Scientist: A phenylalanine on one of the target's helices stands out at this site, an aromatic ring among many charged and polar side chains. The target is a DNA polymerase III gamma subunit domain-containing protein from a Candidatus Nealsonbacteria bacterium, possibly just one domain of it, and the binder is an antibody Fv.

The target sequence is: MELVSKFCDFLCQKKASEAINFLNEITEKGSDLQEFAKILINYLRQALILRLSGLSAKEAENPLITGLTKEEFQKLEKQAFAFTEGELRNILNLFLEAENKMKYSPIPQLPLELAIIESCGIT

The starting design is: VH: EVKLVESGGGLVKPGGSLKLSCAASGFTFSDYWMSWVRQSPEKRLEWVAEVIDDGSEKYYPDTVTGRFTISRDNAKNILYLEMSSLRSEDTAMYYCTRDKTKSRRVTVFDYWGQGTLVTVSA VL: DILLTQSPASLSASVGETVTITCRASENIRGFLAWYQQKQGKSPQLLVYNDYFLFEGVPSRFSGSGSDTQFSLKINTLQPEDFGTYYCQHAYNRPVTFGGGTKLEIK

Modelled complex:
Amino acid sequence: MELVSKFCDFLCQKKASEAINFLNEITEKGSDLQEFAKILINYLRQALILRLSGLSAKEAENPLITGLTKEEFQKLEKQAFAFTEGELRNILNLFLEAENKMKYSPIPQLPLELAIIESCGIT
Amino acid sequence: EVKLVESGGGLVKPGGSLKLSCAASGFTFSDYWMSWVRQSPEKRLEWVAEVIDDGSEKYYPDTVTGRFTISRDNAKNILYLEMSSLRSEDTAMYYCTRDKTKSRRVTVFDYWGQGTLVTVSA
Amino acid sequence: DILLTQSPASLSASVGETVTITCRASENIRGFLAWYQQKQGKSPQLLVYNDYFLFEGVPSRFSGSGSDTQFSLKINTLQPEDFGTYYCQHAYNRPVTFGGGTKLEIK
Repeated sequence: MELVSKFCDFLCQKKASEAINFLNEITEKGSDLQEFAKILINYLRQALILRLSGLSAKEAENPLITGLTKEEFQKLEKQAFAFTEGELRNILNLFLEAENKMKYSPIPQLPLELAIIESCGIT
Repeated sequence: EVKLVESGGGLVKPGGSLKLSCAASGFTFSDYWMSWVRQSPEKRLEWVAEVIDDGSEKYYPDTVTGRFTISRDNAKNILYLEMSSLRSEDTAMYYCTRDKTKSRRVTVFDYWGQGTLVTVSA
Repeated sequence: DILLTQSPASLSASVGETVTITCRASENIRGFLAWYQQKQGKSPQLLVYNDYFLFEGVPSRFSGSGSDTQFSLKINTLQPEDFGTYYCQHAYNRPVTFGGGTKLEIK
């Protein structure tokens, strides 16, 4: 959760190089990139849900988003509203495709790196 | 290269009317919400109007409600501000701005035009 | 409407110094504060949004921080191009409002 949230800060700011370097750092520290990608996809899904339900100003605590502390939810909210709904949907699709390709890639991190580059180049 | 170019400013008497235009290029205009923000001679900034991407919903602060009308022509990529019943306190530089977020909850202005000056004076 | 109080109203500093500008909101704005830079004779330009995200192309010597009602913009190692006026803006719900500005002048 904390690693994925920090990674998303780079995506919000379109810092492709920093995001790629972050992946290399967590891999060197023994993190499983396949697991990271799955957690990231769920995090982006939660951001998209929040973005869609955010049309109501009442929803500080969205019932479709569970398991976050107050601080984690507030950070997710800032990240979700760094994008339009369409941008966030496109980014989620990029990482879904990347995670699927990792299973068969001779270079395991490459699908994620390409997704980062495209995400930071959207709009 | 997002570009916003305002025009239509000028000198008008109190009670008068004026219509501002903003020509947009370098992005898909119809995908974005657009706003007008004005800056007084005292350098205070005030948001004065917003219109959503299809033009169907419009928002104003109380200071201009009933006097200002925002509109857009998505075929021509032009944003408009019609101002009526103008007062001396409406004297300002009027900036065309693009809403970054496309949200009723969060409004941030990522690109601004150069502005067009409106002076309301007897 | 939310009142934003910026301080100081003006500030003199030298190239190479680090400065901090503050913005206080009259209500909790849930961490949706933006910062704009306006150079003399130019329109405002977005620097920071959602408290701490740098807009694309903004140098890393700029940083935003804060939460709830208290927010800051820090400028490390001032450059000649950083002099101008800085505005905070709350982005949470309409009507969005701006602070009164902080003028940063060369000493």

How does the antibody meet that ring?

Colleague: Nothing here is measured in a lab; both the structures and the effect of each substitution come from a predictive model. Numbering is sequential along each chain, and antibody residues carry VH or VL.

The ring is the target's F81. VH T101, S103 and V106 in CDR-H3 lie against it, as does VL F32 in CDR-L1. Nearby, CDR-L2 reaches the target's D9, C12 and Q13 and the helical stretch from K78 to A82.

Scientist: What does VL F55Y, in CDR-L2, do?

Colleague: It is predicted to be neutral. Neither ring keeps a steady contact with the target, so the added hydroxyl apparently has nothing to engage. The starting design stays.

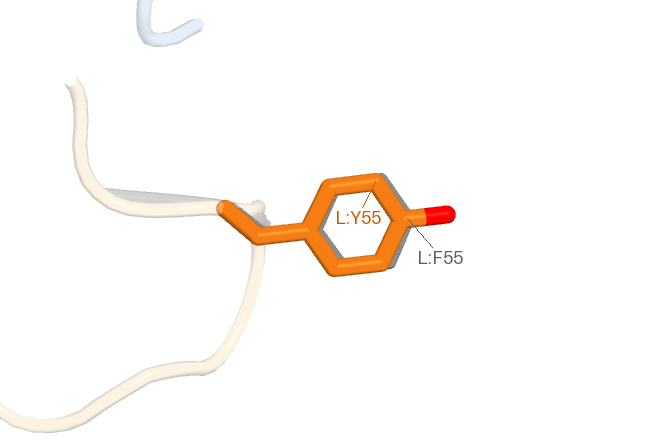
VL F55Y, with no target residue near enough to draw; close-ups show the old side chain in gray, the new one in orange and target residues in blue. Dashes in these pictures mark polar contacts in a single prediction; the discussion ignores those that don't recur across predictions.

Scientist: How about VH W33Y, in CDR-H1?

Colleague: That mutant ranks worse and is dropped. The contacts don't explain why, since neither tryptophan nor tyrosine touches the target consistently. The larger ring might support the antibody's own loops, but that is a guess.

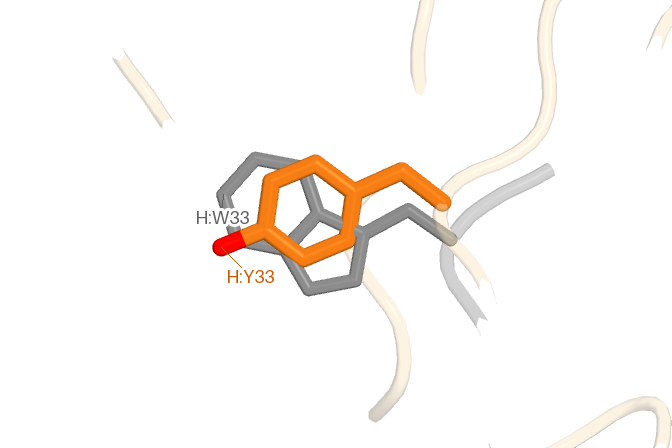
VH W33Y, with no target residue within drawing range.

Scientist: And the opposite exchange in CDR-L2, VL Y52W?

Colleague: It is a predicted loss, so tyrosine stays. VL Y52 both rests against the target's D9 and hydrogen bonds to it. Tryptophan still lies on D9 and also reaches the target's K75, but the hydrogen bond disappears, and neighboring VL F53 loses its own contact with D9. A hydroxyl that can donate to the carboxylate seems worth more here than extra ring surface.

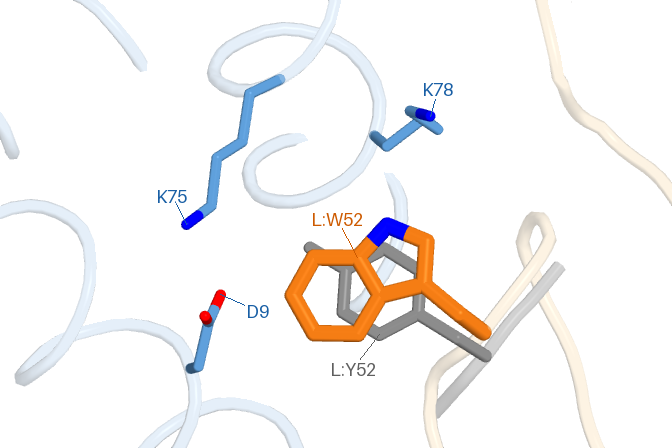
VL Y52W beside the target's D9, K75 and K78.

Scientist: What happens with VL F32R/Y49I, pairing a CDR-L1 substitution with one in the framework?

Colleague: The pair is predicted to be strongly deleterious and is discarded. VL F32 normally covers the target's E77, K78 and F81, while VL Y49 sits against A82 and hydrogen bonds to the backbone of C12. The mutant has no reliably modelled binding arrangement, so its contacts can't be described. Arginine puts a charge where a flat, nonpolar face was, and isoleucine has no hydroxyl to offer. Either could be responsible, or both.

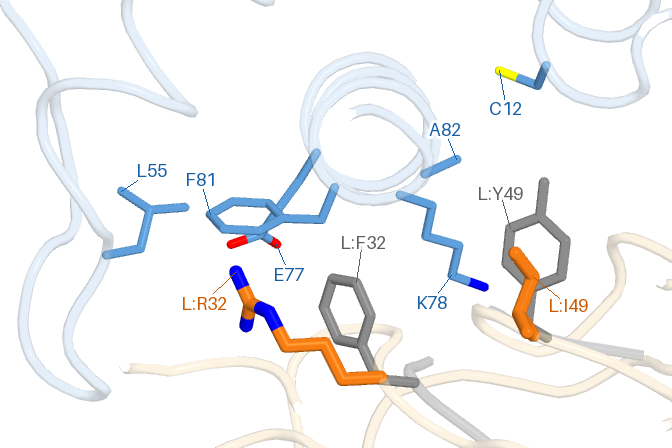
VL F32R/Y49I with the target's C12, L55, E77, K78, F81 and A82.

Scientist: Back in CDR-H1, how does VH Y32I fare?

Colleague: It ranks about level with the starting design, which is kept. The tyrosine only grazes the target's last residue, T123, and isoleucine has no lasting contact. That glancing touch appears dispensable.

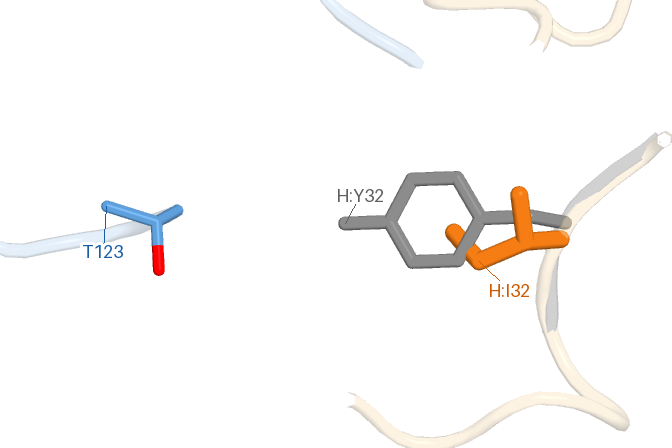
VH Y32I near the target's T123.

Scientist: What about VL F53V, in CDR-L2?

Colleague: That is expected to reduce affinity, and it isn't kept. The phenylalanine spans two parts of the target, with D9, C12 and Q13 on one side and K78, Q79 and A82 on the other. Valine retains only C12. It is hydrophobic too, but short and branched next to the backbone, so it probably cannot reach far enough into this spot.

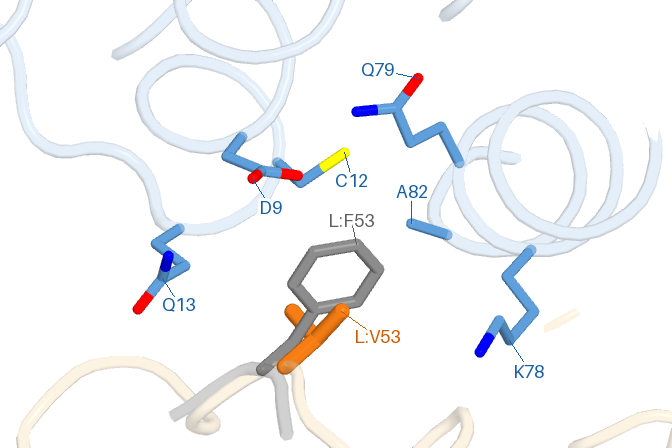
VL F53V among the target's D9, C12, Q13, K78, Q79 and A82.

Scientist: What does VH Y32A give?

Colleague: A predicted gain, and this mutant becomes the best design so far. Alanine gives up the faint touch on the target's T123 and makes no steady contact of its own, so the contacts offer no explanation. Since isoleucine is neutral here, losing the ring is not sufficient. A very small side chain may give nearby loops room to settle.

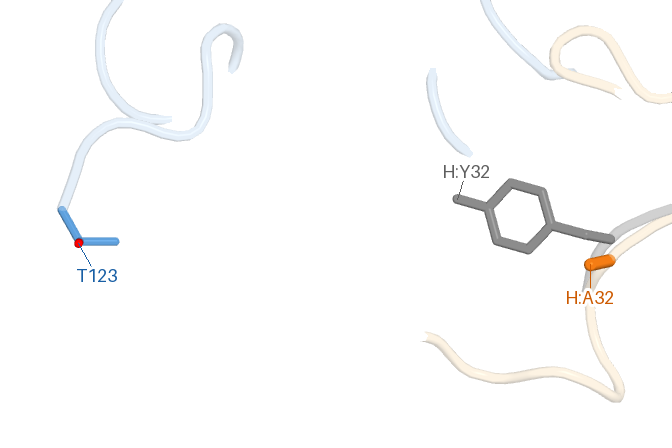
VH Y32A near the target's T123.

Scientist: With that alanine in place, how does VH T101R in CDR-H3 do?

Colleague: It is computed to be highly unfavorable, so threonine remains. Both residues lie against the target's F81 and hydrogen bond to R51 through their backbone. Arginine even adds a hydrogen bond to the backbone of F81. However, VH K100 loses its bond to the target's A82 backbone, VL N50 loses its bond to the F81 backbone, and VL F53 comes off D9. The long side chain seems to disturb the fit across both chains, and a positive charge near the target's R51 may add to the cost.

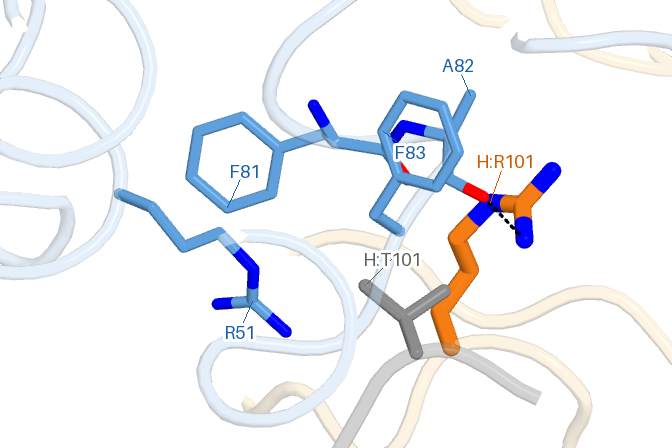
VH T101R with the target's R51, F81, A82 and F83.

Scientist: What about VL R30Y/D51N, in CDR-L1 and CDR-L2?

Colleague: That is a large predicted loss, and neither substitution is carried forward. In the best design so far, VL R30 forms a salt bridge with the target's E59, whereas its partner in the starting design is E77. VL D51 forms another with the target's K78. The new tyrosine rests on the target's A57 and K58, the asparagine finds no steady partner, and VL F53 slips off K78. Losing complementary charges is the likely cause, though the blame can't be divided between the two.

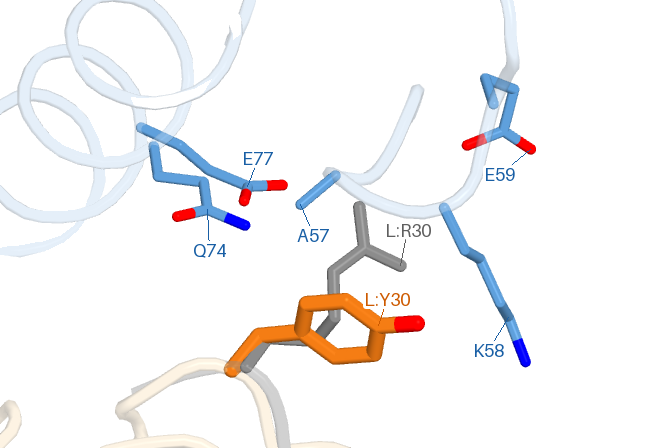
The VL R30Y substitution from this pair, with the target's A57, K58, E59, Q74 and E77.

Scientist: How does VL L54I, in CDR-L2, compare?

Colleague: Its predicted effect is neutral, so leucine is retained. This position hydrogen bonds to the target's Q13 through its backbone, which isoleucine does equally well.

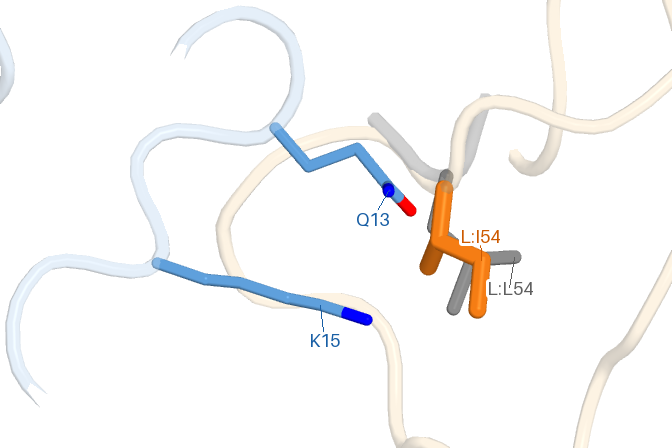
VL L54I beside the target's Q13 and K15.

Scientist: And VH R105K, in CDR-H3?

Colleague: The ranking is essentially unchanged, and arginine stays. Both side chains merely brush the target's L55. Exchanging one long, positive residue for another seems to matter little beside a leucine, which offers no charge to pair with.

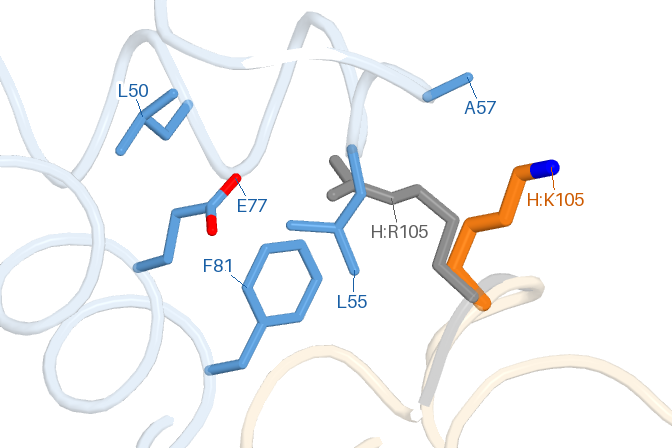
VH R105K with the target's L50, L55, A57, E77 and F81.

Scientist: What is the outcome for VL F53Y?

Colleague: It is computed to be unfavorable and is set aside. Tyrosine keeps most of the phenylalanine's contacts, though not the target's Q79, and gains a hydrogen bond to D9. But VL Y52 now bonds to the target's K75 instead of D9, and VL L54 loses its backbone bond to Q13. VL N50 picks up contact with the target's K78, evidently without making up the difference. The new hydroxyl may be competing with its neighbor for D9 and shifting the loop.

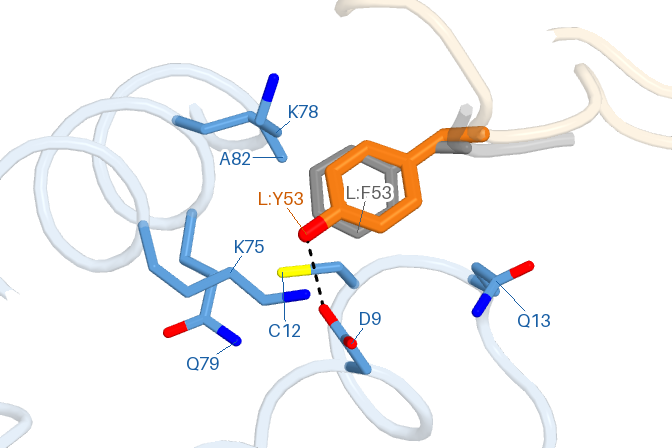
VL F53Y among the target's D9, C12, Q13, K75, K78, Q79 and A82.

Scientist: And VL F53L?

Colleague: Leucine is predicted to be beneficial, and joins VH Y32A in the best design so far. It touches only the target's C12 and Q13, giving up D9, K78, Q79 and A82. Meanwhile VL N50 settles against the target's K78 and VL Y52 against K75. One reading fits all the variants here: valine is too short to reach Q13, tyrosine disrupts neighboring hydrogen bonds, and leucine fills the spot while letting the loop sit closer. A residue can touch less of the target and still make the design rank better.

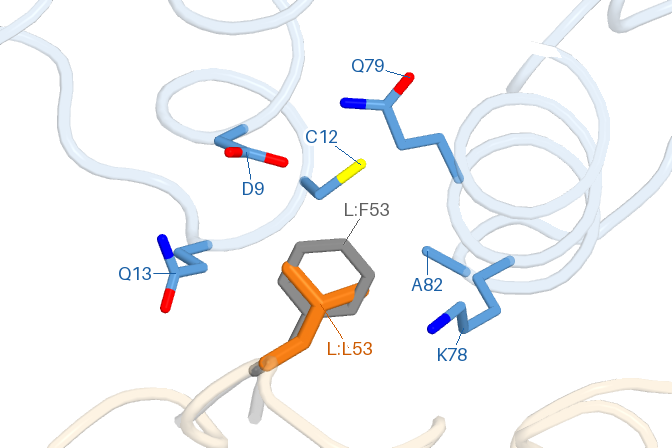
VL F53L among the target's D9, C12, Q13, K78, Q79 and A82.

Scientist: What does VH K102G/R105V do in CDR-H3?

Colleague: It is expected to enhance affinity, so both substitutions enter the best design so far. Glycine loses the lysine's contact with the target's T84 but preserves the backbone hydrogen bond to R51. VH R105 by now lies against the target's L55, and valine keeps that contact while adding F81. A compact, nonpolar side chain plausibly suits that hydrophobic pair, and removing positive charge near the target's R51 may help as well. Neither substitution appears alone, so the credit is shared.

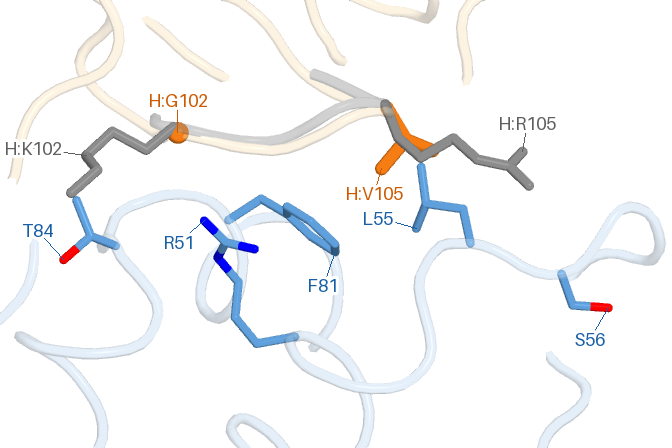
VH K102G/R105V with the target's R51, L55, S56, F81 and T84.

Scientist: On this background, what does VL L54I do?

Colleague: It is again predicted to be neutral, and leucine stays. The backbone bond to the target's Q13 persists with either side chain.

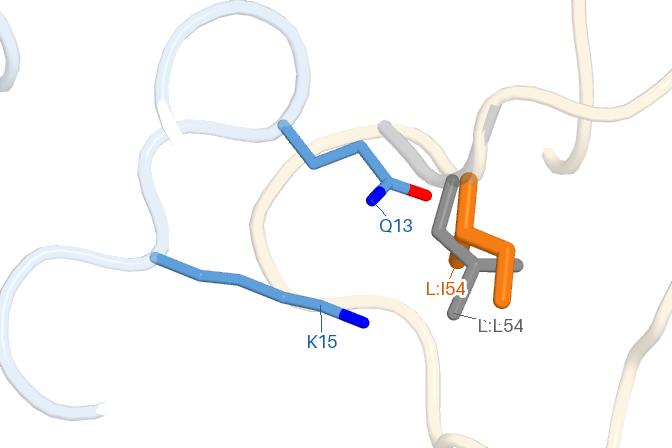
VL L54I on the updated design, beside the target's Q13 and K15.

Scientist: Which design comes out best overall?

Colleague: The one carrying VH Y32A/K102G/R105V and VL F53L. It ranks far better than the start, and its interface is predicted with confidence, although real binding remains untested.

Its sequence is: VH: EVKLVESGGGLVKPGGSLKLSCAASGFTFSDAWMSWVRQSPEKRLEWVAEVIDDGSEKYYPDTVTGRFTISRDNAKNILYLEMSSLRSEDTAMYYCTRDKTGSRVVTVFDYWGQGTLVTVSA VL: DILLTQSPASLSASVGETVTITCRASENIRGFLAWYQQKQGKSPQLLVYNDYLLFEGVPSRFSGSGSDTQFSLKINTLQPEDFGTYYCQHAYNRPVTFGGGTKLEIK

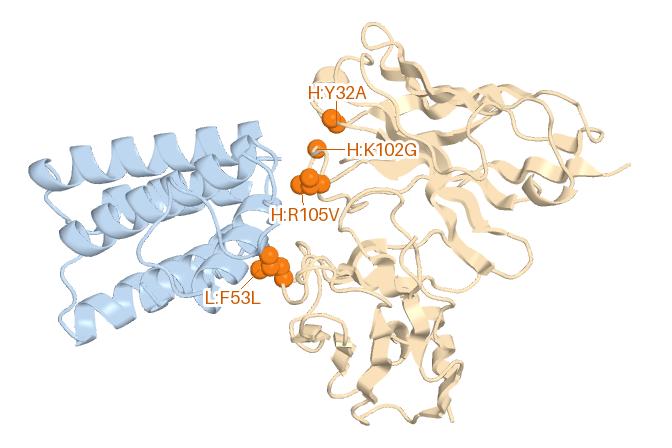
The whole final complex, with the target in pale blue, the binder in pale orange and side chains that differ from the start as orange spheres.

Scientist: So what does this target want from a binder?

Colleague: The predictions favor compact side chains around the target's F81, namely VH T101, S103, V105 and V106, with the ring of VL F32 alongside. VH V105 and VL F32 also cover the target's L55. The backbone of VH T101 and G102 bonds to the target's R51, while VH K100, VL Y49 and VL N50 supply hydrogen bonds to the target's backbone.

They also favor matched charges, with VL R30 near the target's E77 and E59 and VL D51 against K78. In CDR-L2, the preferred set is VL Y52 bonding to the target's D9, a medium-sized hydrophobic VL L53 against C12 and Q13, and either leucine or isoleucine at VL 54. Away from the main contacts, tryptophan at VH 33 and alanine at VH 32 are favored for reasons that remain unclear.

The things to avoid, by these predictions, are arginine at VH 101, tryptophan at VL 52, valine or tyrosine at VL 53, and replacing either the VL F32 and Y49 rings or the VL R30 and D51 charges together. A new hydrogen bond is unlikely to pay if it displaces those its neighbors already make.